Side-chain swaps in a minibinder against a HepT-like protein

The site posed a problem of mixed chemistry. On this HepT-like domain-containing protein from Poribacteria bacterium, a largely helical surface set aromatic and aliphatic side chains among charged and polar ones. A binder had to cover the greasy parts without stranding polar groups away from both water and a partner.

Target sequence: MNRKRLTQRINDELDKIDGILERIQRGLDNIDVLPVAAREFIENTIATDLADVYRGIENIFLRIAREVDRHVPTGSRWHKNLLAQMTEKRPERLPVISERTSTQLEELLDFRHKVNNIYGKELRYEKTIPHAKLIDSLFANVSKDLNTFTDSLEKREEDA

Starting binder, 89 residues: MLERVKKMLEEVKKNLEKYTKEELEELLAELIELNRINVKAKPSFGRRVDAVEYNMSPEMKKEDRDLAEETEVLFDIHTLLMAQLSKLS

The predicted pose of the binder on its target:
Amino acid sequence: MNRKRLTQRINDELDKIDGILERIQRGLDNIDVLPVAAREFIENTIATDLADVYRGIENIFLRIAREVDRHVPTGSRWHKNLLAQMTEKRPERLPVISERTSTQLEELLDFRHKVNNIYGKELRYEKTIPHAKLIDSLFANVSKDLNTFTDSLEKREEDA
Amino acid sequence: MLERVKKMLEEVKKNLEKYTKEELEELLAELIELNRINVKAKPSFGRRVDAVEYNMSPEMKKEDRDLAEETEVLFDIHTLLMAQLSKLS
């Protein structure tokens, strides 16, 4: 396993997610100046951007599961099993994220699942903006945990 | 669809100050429908929600990039239309 390549791939994905967060913030800034009837476009875009943030984070976890753990969850519950796997201490690595970060991510995963199933959009409007207002804080927690994790991997390689 | 929305953006930029309020509202309705199509095509929906980057072909990765660029273009058009509508009210 090339730990520098893994760290670079993680950082590349985090940068892509930062771009999505910037659009979410622009949407939040714009929605306050619109009539309520005109907000559908912005809210729908924010909802899918939030889902895409989760997908970007999930891609990082899948890469760690494949390249470090050599075990990728499968089956109908694989999304939640992957989150649980990222909180476990394993022989080859420390936990990737804290339990608190995992709980926050599960709430976003549940939101993504609902967005994926929405075709009427009314229920998502109520929950979309609250999730959007918290996403920067959640992503900061994820980024901090991932940086700690990648530092731990590079330190293990140096000690070997 | 990426080429369609890019062409729309250029036409909107060229003609923005000339549109009537009615024309702006018609463009906004069209934009909402284009956005719904874009949303439904995204990896966060349907059968692609389980697609992971390391299993994606170069063609699938290009489709993801195109869908992401479509989102940004649609957002830019929306911003222009709403700013102009605000001037007319």

All structures and changes in binding were computed, and none was checked by experiment. A script chose the swaps, making each step on the reference, the best design up to that point.

Swapping in p.Asn35Gln gave a far stronger predicted binder. In the binder's second helix, Asn35 had rested against target Phe41 and hydrogen-bonded to Thr45. Gln35 kept both contacts and added hydrogen bonds to target Asn44 and the Phe41 backbone. The extra methylene probably let the amide reach more partners. Binder Asp64 lost its salt bridge to target Arg55, but the variant became the reference.

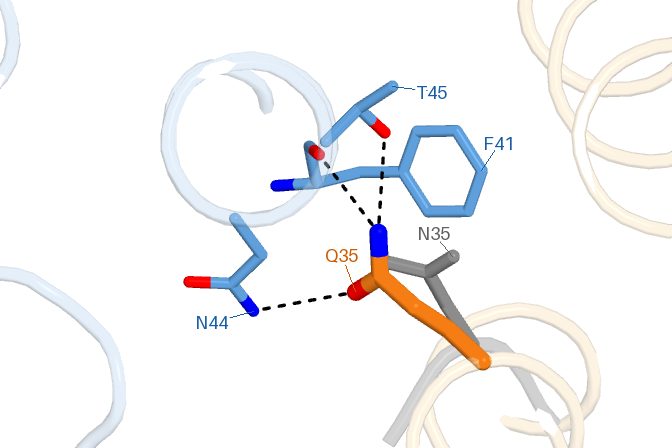
The p.Asn35Gln swap, with the old side chain gray, the new one orange, and target Phe41, Asn44 and Thr45 blue. Only one of the repeated predictions is pictured each time, with dashes for its possible hydrogen bonds; only those that persist from model to model count as bonds in the text.

When p.Pro43Trp + p.Gly46Gln was introduced, the predicted verdict was no real change. Further along the second helix, Pro43 had contacted target Arg55. The binder shifted, and Trp43 spread across target Ala47, Thr48, Ala51, Val115, Asn116 and Tyr119. Gln46 only grazed target Arg55 and Arg112, without the backbone hydrogen bond Gly46 had made to Asn116. Binder Gln35 also let go of target Asn44, so gains and losses may have cancelled. The pair was dropped.

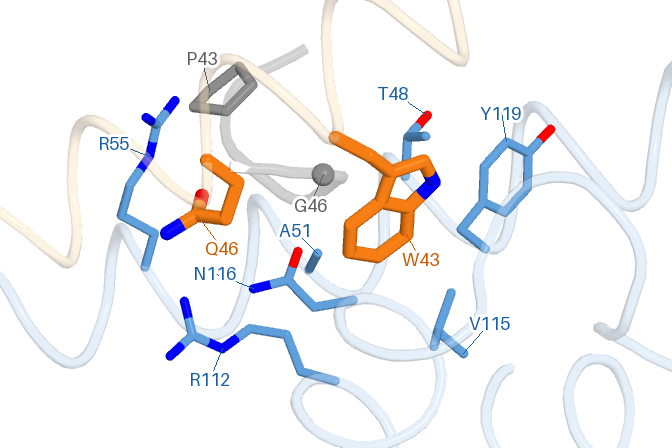
The p.Pro43Trp + p.Gly46Gln swaps, with the old binder laid onto the new pose, near target Thr48, Arg55, Val115, Asn116 and Tyr119.

The binder bearing p.Pro43Ala was predicted to hold the target better than the reference. It too resettled, with Ala43 touching target Asn116 instead of Arg55. Binder Arg47 gained a hydrogen bond to the Asn116 backbone and binder Asp50 a salt bridge to target Arg112, while binder Ser44 lost its bond to target Asp52. Replacing proline may have relaxed the helix, with a small side chain enough to suit the new seating. The swap was carried forward.

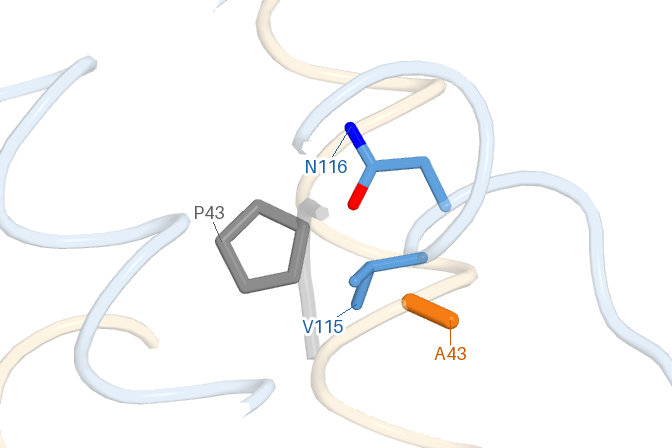
The p.Pro43Ala swap, with the old binder laid onto the new pose, beside target Val115 and Asn116.

Predicted engagement of the target by the p.Asp50Gly + p.Met56Val variant waned. Asp50, in the second helix, had paired with target Arg112 and hydrogen-bonded to His79, despite the like charge of Glu58 nearby. Gly50 offered only a backbone hydrogen bond to target Trp78. In the following loop, Met56 had brushed target Arg55, and Val56 found no lasting partner. Losing the carboxylate seemed the likelier cause, though neither swap was tested alone. Both were discarded.

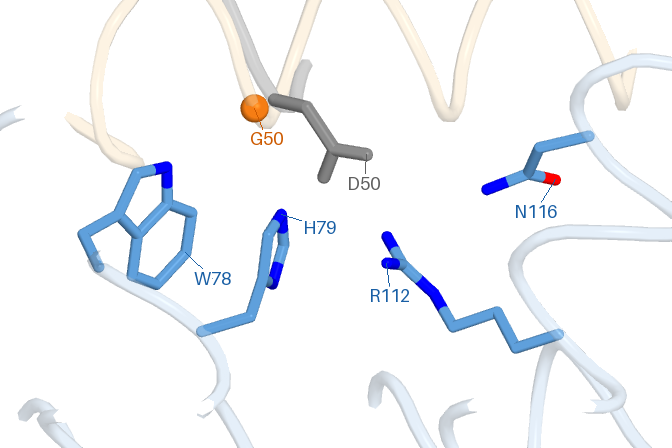
The p.Asp50Gly swap near target Trp78, His79, Arg112 and Asn116.

The pairing of p.Leu31Gln + p.Tyr54Phe with the target was computed to be strongly unfavorable. Gln31 still lay against target Phe41, but put a polar amide where the second helix had offered a hydrocarbon. In the loop, Phe54 stayed against target Glu58, Leu62 and Trp78, but lacked the tyrosine's hydrogen bond to Glu58 and its contacts with Arg55 and Asn59. Either mismatch could have been costly, and the reference stood.

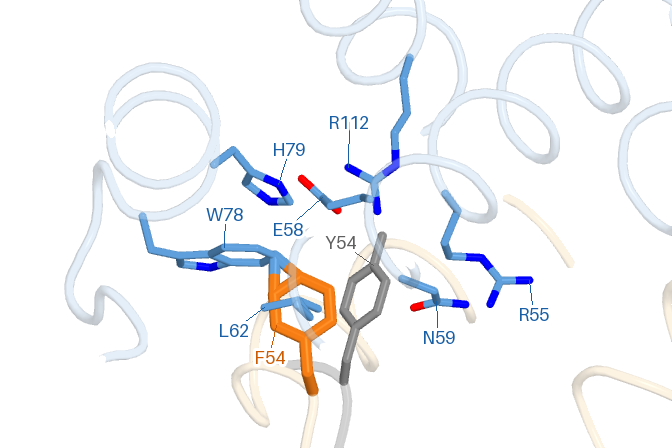
The p.Tyr54Phe swap among target Arg55, Glu58, Asn59, Leu62 and Trp78.

With p.Gly46Ile swapped in, the binder ended up weaker in the prediction and was set aside. Gly46 had only skimmed target Arg112 and Asn116, whereas Ile46 pressed against Asn116. Binder Tyr54 gained a hydrogen bond to target Arg112, and binder Met82 lost touch with target Pro35. A branched, greasy group may have suited this polar spot poorly; the polar Gln46 had brought no net penalty, although with another swap and in another pose.

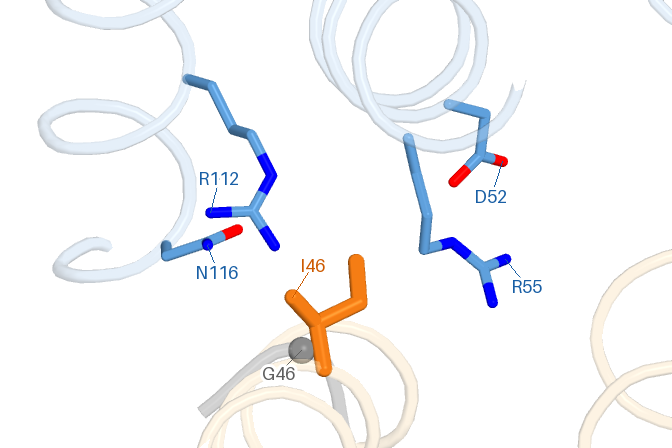
The p.Gly46Ile swap near target Asp52, Arg55, Arg112 and Asn116.

On introducing p.His78Phe, the computed verdict was essentially no change. In the binder's third helix, His78 had lain against target Phe41 and Ile42, and Phe78 extended that contact to Ala38. Binder Met82 meanwhile slipped off target Pro35. Either ring appeared adequate to cover this nonpolar patch, and histidine stayed.

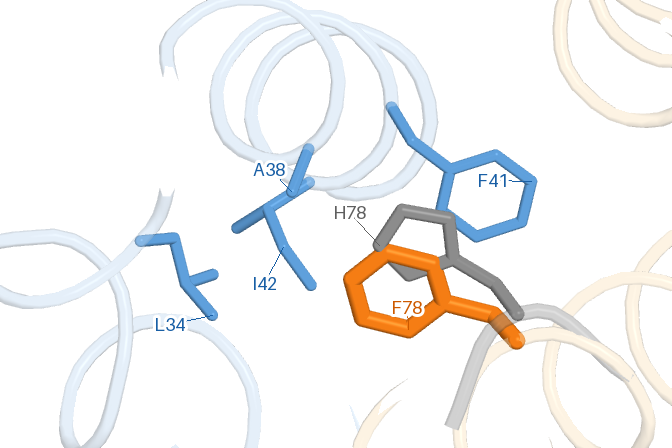
The p.His78Phe swap beside target Leu34, Ala38, Phe41 and Ile42.

The binder carrying p.Glu72Gln was expected to stick about as well as the reference. Glu72, also in the third helix, had formed salt bridges to target Arg23 and Arg26 in the starting design, but by now only grazed Arg23. Gln72 hydrogen-bonded to that arginine, while binder Phe75 lost contact with target Ile42. The negative charge apparently contributed little in this pose. The swap was not kept.

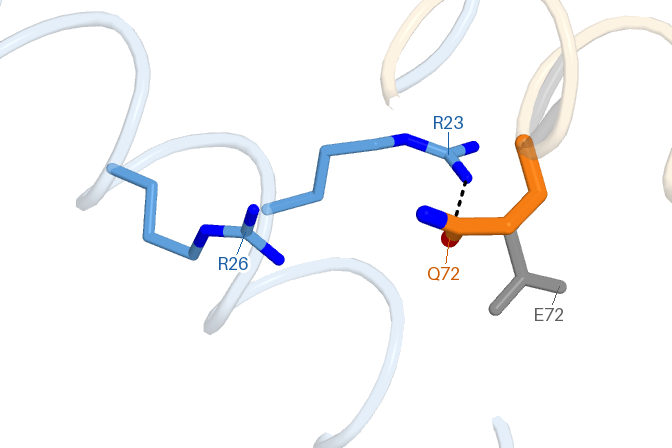
The p.Glu72Gln swap near target Arg23 and Arg26.

Modelled engagement by the p.Asp64Glu + p.Leu74Ile variant persisted about unchanged. Both swaps were conservative ones in the third helix. Asp64 had regained its salt bridge to target Arg55, and Glu64 preserved it. Ile74 met target Phe41 more fully than Leu74 had, but binder Tyr54 lost its contacts with target Arg55 and Glu58, including the hydrogen bond. These effects may have offset each other, and the reference remained.

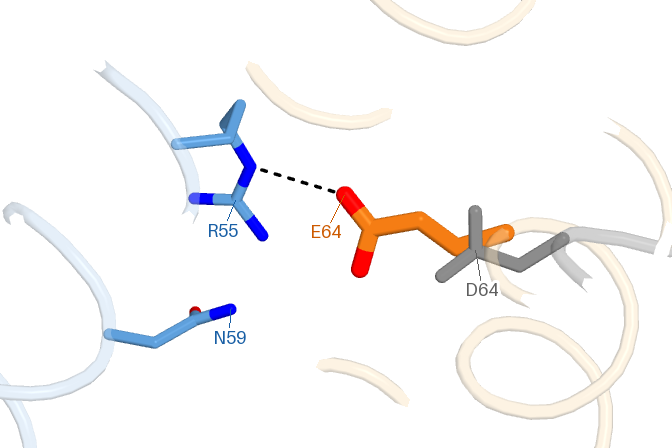
The p.Asp64Glu swap near target Arg55 and Asn59.

For p.Arg36Ser, the predicted effect on target binding was negligible. Neither arginine nor serine held a persistent target contact from this second-helix position. Binder Arg36 had reached target Glu40 in several other variants, but that bridge came and went, as exposed salt bridges often do. Arginine was retained.

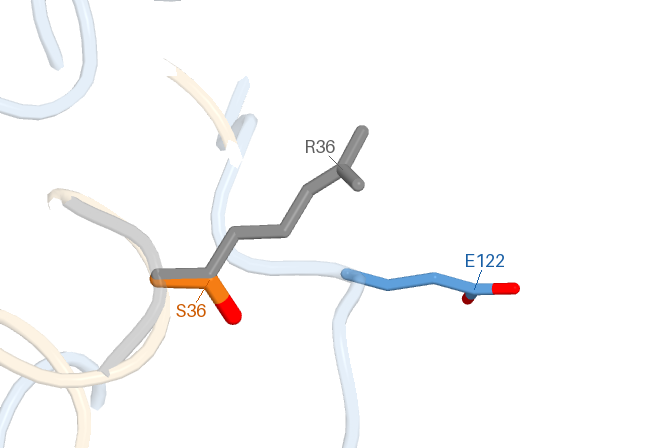
The p.Arg36Ser swap with target Glu122.

Swapping in p.His78Phe + p.Met82Ile left predicted binding much like that of the reference. Phe78 again added contact with target Ala38. One helical turn on, Met82 had covered target Leu34, Pro35 and Ala38, whereas the shorter Ile82 merely brushed Leu34 and Ala38. Since Phe78 alone had been neutral, methionine's longer reach seemed dispensable in this setting. Neither swap was adopted.

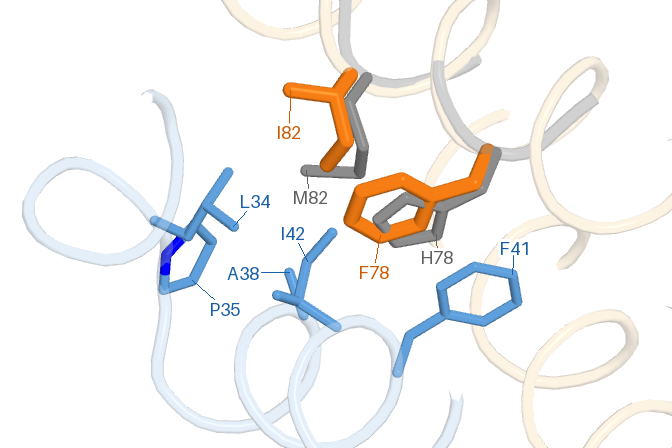
The p.His78Phe + p.Met82Ile swaps against target Leu34, Pro35, Ala38, Phe41 and Ile42.

When p.Val49Leu + p.Phe75Trp was introduced, the predicted verdict was improvement. In the second helix, Leu49 settled against target Arg55, which Val49 had scarcely reached; an arginine's hydrocarbon stem can make a good partner for leucine. In the third, Trp75 kept the phenylalanine's contacts with target Arg23, Ile42 and Thr45 but gave up Arg26 and Gly27. Binder Gln35 also drew closer to target Asn44, and binder Arg36 bridged to target Glu40. Credit could not be divided between the swaps, and both entered the reference.

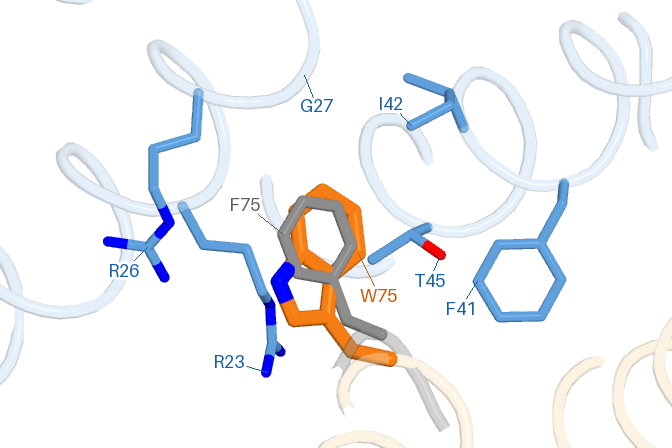
The p.Phe75Trp swap among target Arg23, Arg26, Gly27, Phe41, Ile42 and Thr45.

The binder bearing p.Glu72Met was predicted to hold on about as well as the reference. Like the glutamate, Met72 made only glancing contact with target Arg23. Acidic, neutral polar and nonpolar side chains had now fared alike here, suggesting a position at the margin of the interface. Glutamate stayed.

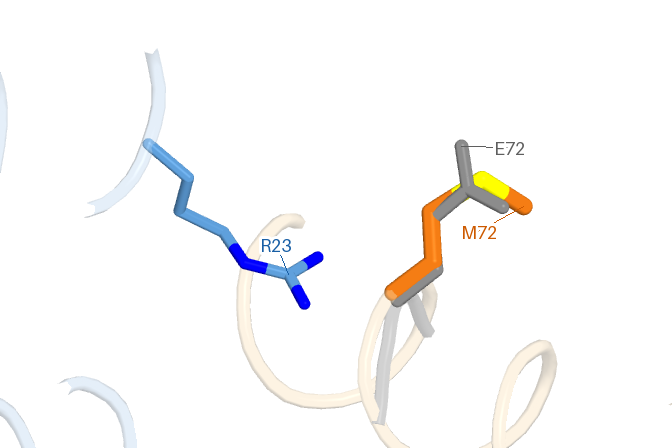
The p.Glu72Met swap beside target Arg23.

Computed engagement by the p.Lys40Leu + p.Trp75Asp variant held roughly steady. Lys40, in the second helix, had brushed target Ile118, Tyr119 and Lys121, and Leu40 kept no regular contact. Asp75 surrendered the tryptophan's close fit, only skimming target Arg23, Arg26, Phe41 and Thr45. The contacts did not explain why this cost so little, though attraction to the arginines might have compensated. The pair was not kept, but it cast doubt on any need for a large ring at binder position 75.

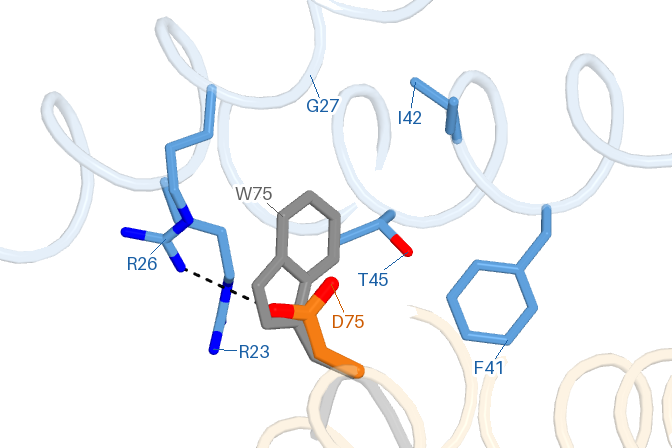
The p.Trp75Asp swap among target Arg23, Arg26, Phe41, Ile42 and Thr45.

The combination p.Lys40Glu + p.Leu74Gln had no appreciable predicted effect on binding. Reversing the charge at binder position 40 removed the lysine's faint contacts and created no stable new ones, even with target Lys121. Gln74 lay against target Phe41, as Leu74 had. Both positions seemed tolerant, and the reference was left alone.

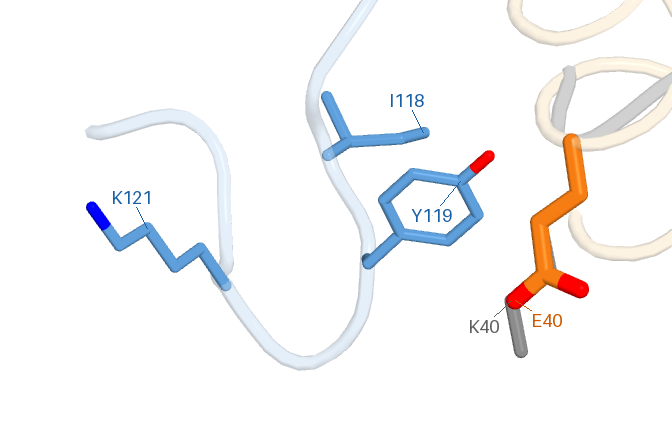
The p.Lys40Glu swap near target Ile118, Tyr119 and Lys121.

Swapping in p.Gln35Trp + p.His78Phe produced a weaker predicted binder, which was discarded. Trp35 contacted target Ile42 and still hydrogen-bonded to Thr45, but lost the glutamine's bonds to Asn44 and the Phe41 backbone. Phe78 touched target Leu34 and Ile42 but no longer Phe41, and binder Leu31 and Val39 came away from target Phe41 and Thr48, respectively. Phe78 had been neutral on an earlier reference, so the bulky indole was the likelier source of disruption.

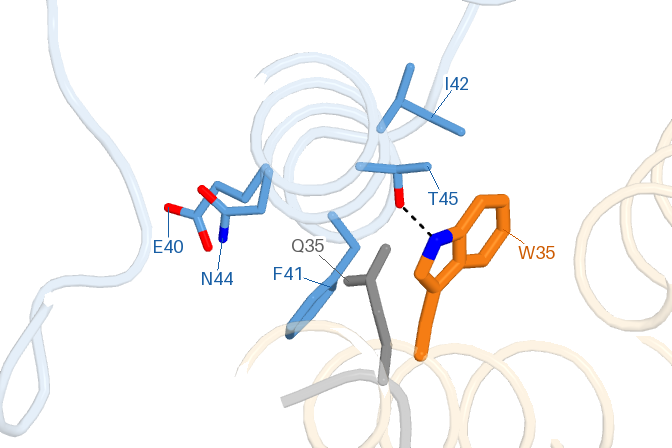
The p.Gln35Trp swap among target Glu40, Phe41, Ile42, Asn44 and Thr45.

With p.Gln35Ala + p.Arg47Val introduced, the computed verdict was impairment. Ala35 still touched target Phe41, but its methyl group could make none of the glutamine's hydrogen bonds. Val47 stayed against target Asn116 while losing the arginine's bond to that residue's backbone and its contact with Tyr119. Both swaps stripped polar links from the second helix, so either could have been responsible. Neither was kept.

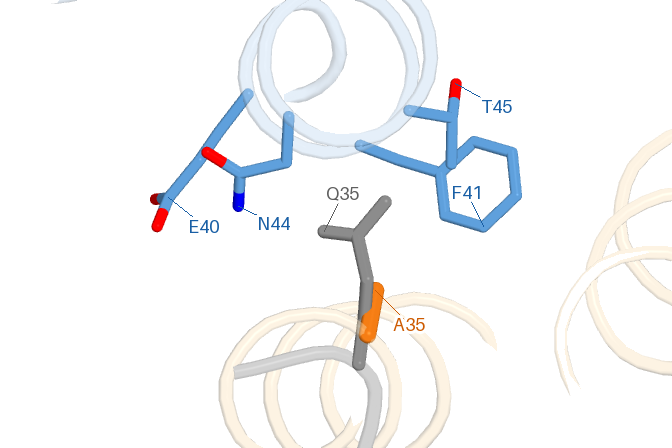
The p.Gln35Ala swap near target Glu40, Phe41, Asn44 and Thr45.

The binder carrying p.Tyr54Asn was expected to stick about as well as the reference, which stayed in place. Though much smaller than tyrosine, Asn54 retained the hydrogen bond to target Glu58, added one to Asn59 and still touched Leu62 and Trp78. Set beside Phe54, this suggested that a polar group mattered more than a ring. That inference was tentative, since Phe54 had come with p.Leu31Gln and the Glu58 bond had once lapsed without net cost.

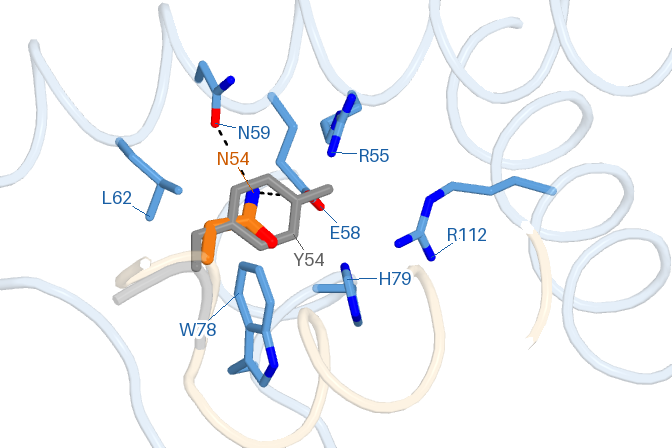
The p.Tyr54Asn swap among target Arg55, Glu58, Asn59, Leu62 and Trp78.

The best design overall carried p.Asn35Gln + p.Pro43Ala + p.Val49Leu + p.Phe75Trp. It was predicted to bind far better than the starting design, with a confidently modelled interface.

Final binder: MLERVKKMLEEVKKNLEKYTKEELEELLAELIELQRINVKAKASFGRRLDAVEYNMSPEMKKEDRDLAEETEVLWDIHTLLMAQLSKLS

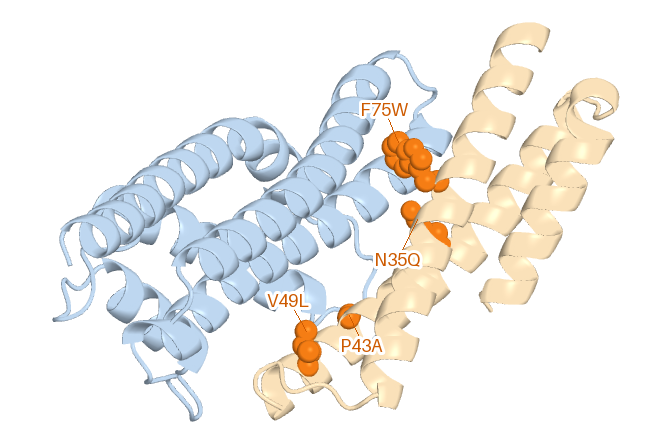
The whole final complex, with the target pale blue, the binder pale orange and the side chains that differ from the start as orange spheres.

Most clearly, the predictions favored glutamine at binder position 35, where its amide reached target Asn44, Thr45 and the Phe41 backbone. Around it, binder Leu31, Leu74, Trp75, His78 and Met82 covered the largely nonpolar patch of target Leu34, Pro35, Ala38, Phe41 and Ile42. Near target Asn116, the models preferred alanine to proline at binder position 43, and glycine to isoleucine at 46.

On the evidence of paired swaps, the predictions also favored keeping binder Leu31, Arg47 against target Asn116 and Tyr119, an acid at 50 for target Arg112 and His79, and a hydrogen-bonding side chain at 54 for target Glu58. Binder Leu49, against target Arg55, helped in company with Trp75, although position 75 also tolerated aspartate. Binder positions 36, 40, 72, 74, 78 and 82 accepted alternatives without predicted gain. The changes to avoid were those that gave up the polar links at 35, 47, 50 and 54 with nothing in return, or put greasy bulk at 35 or 46.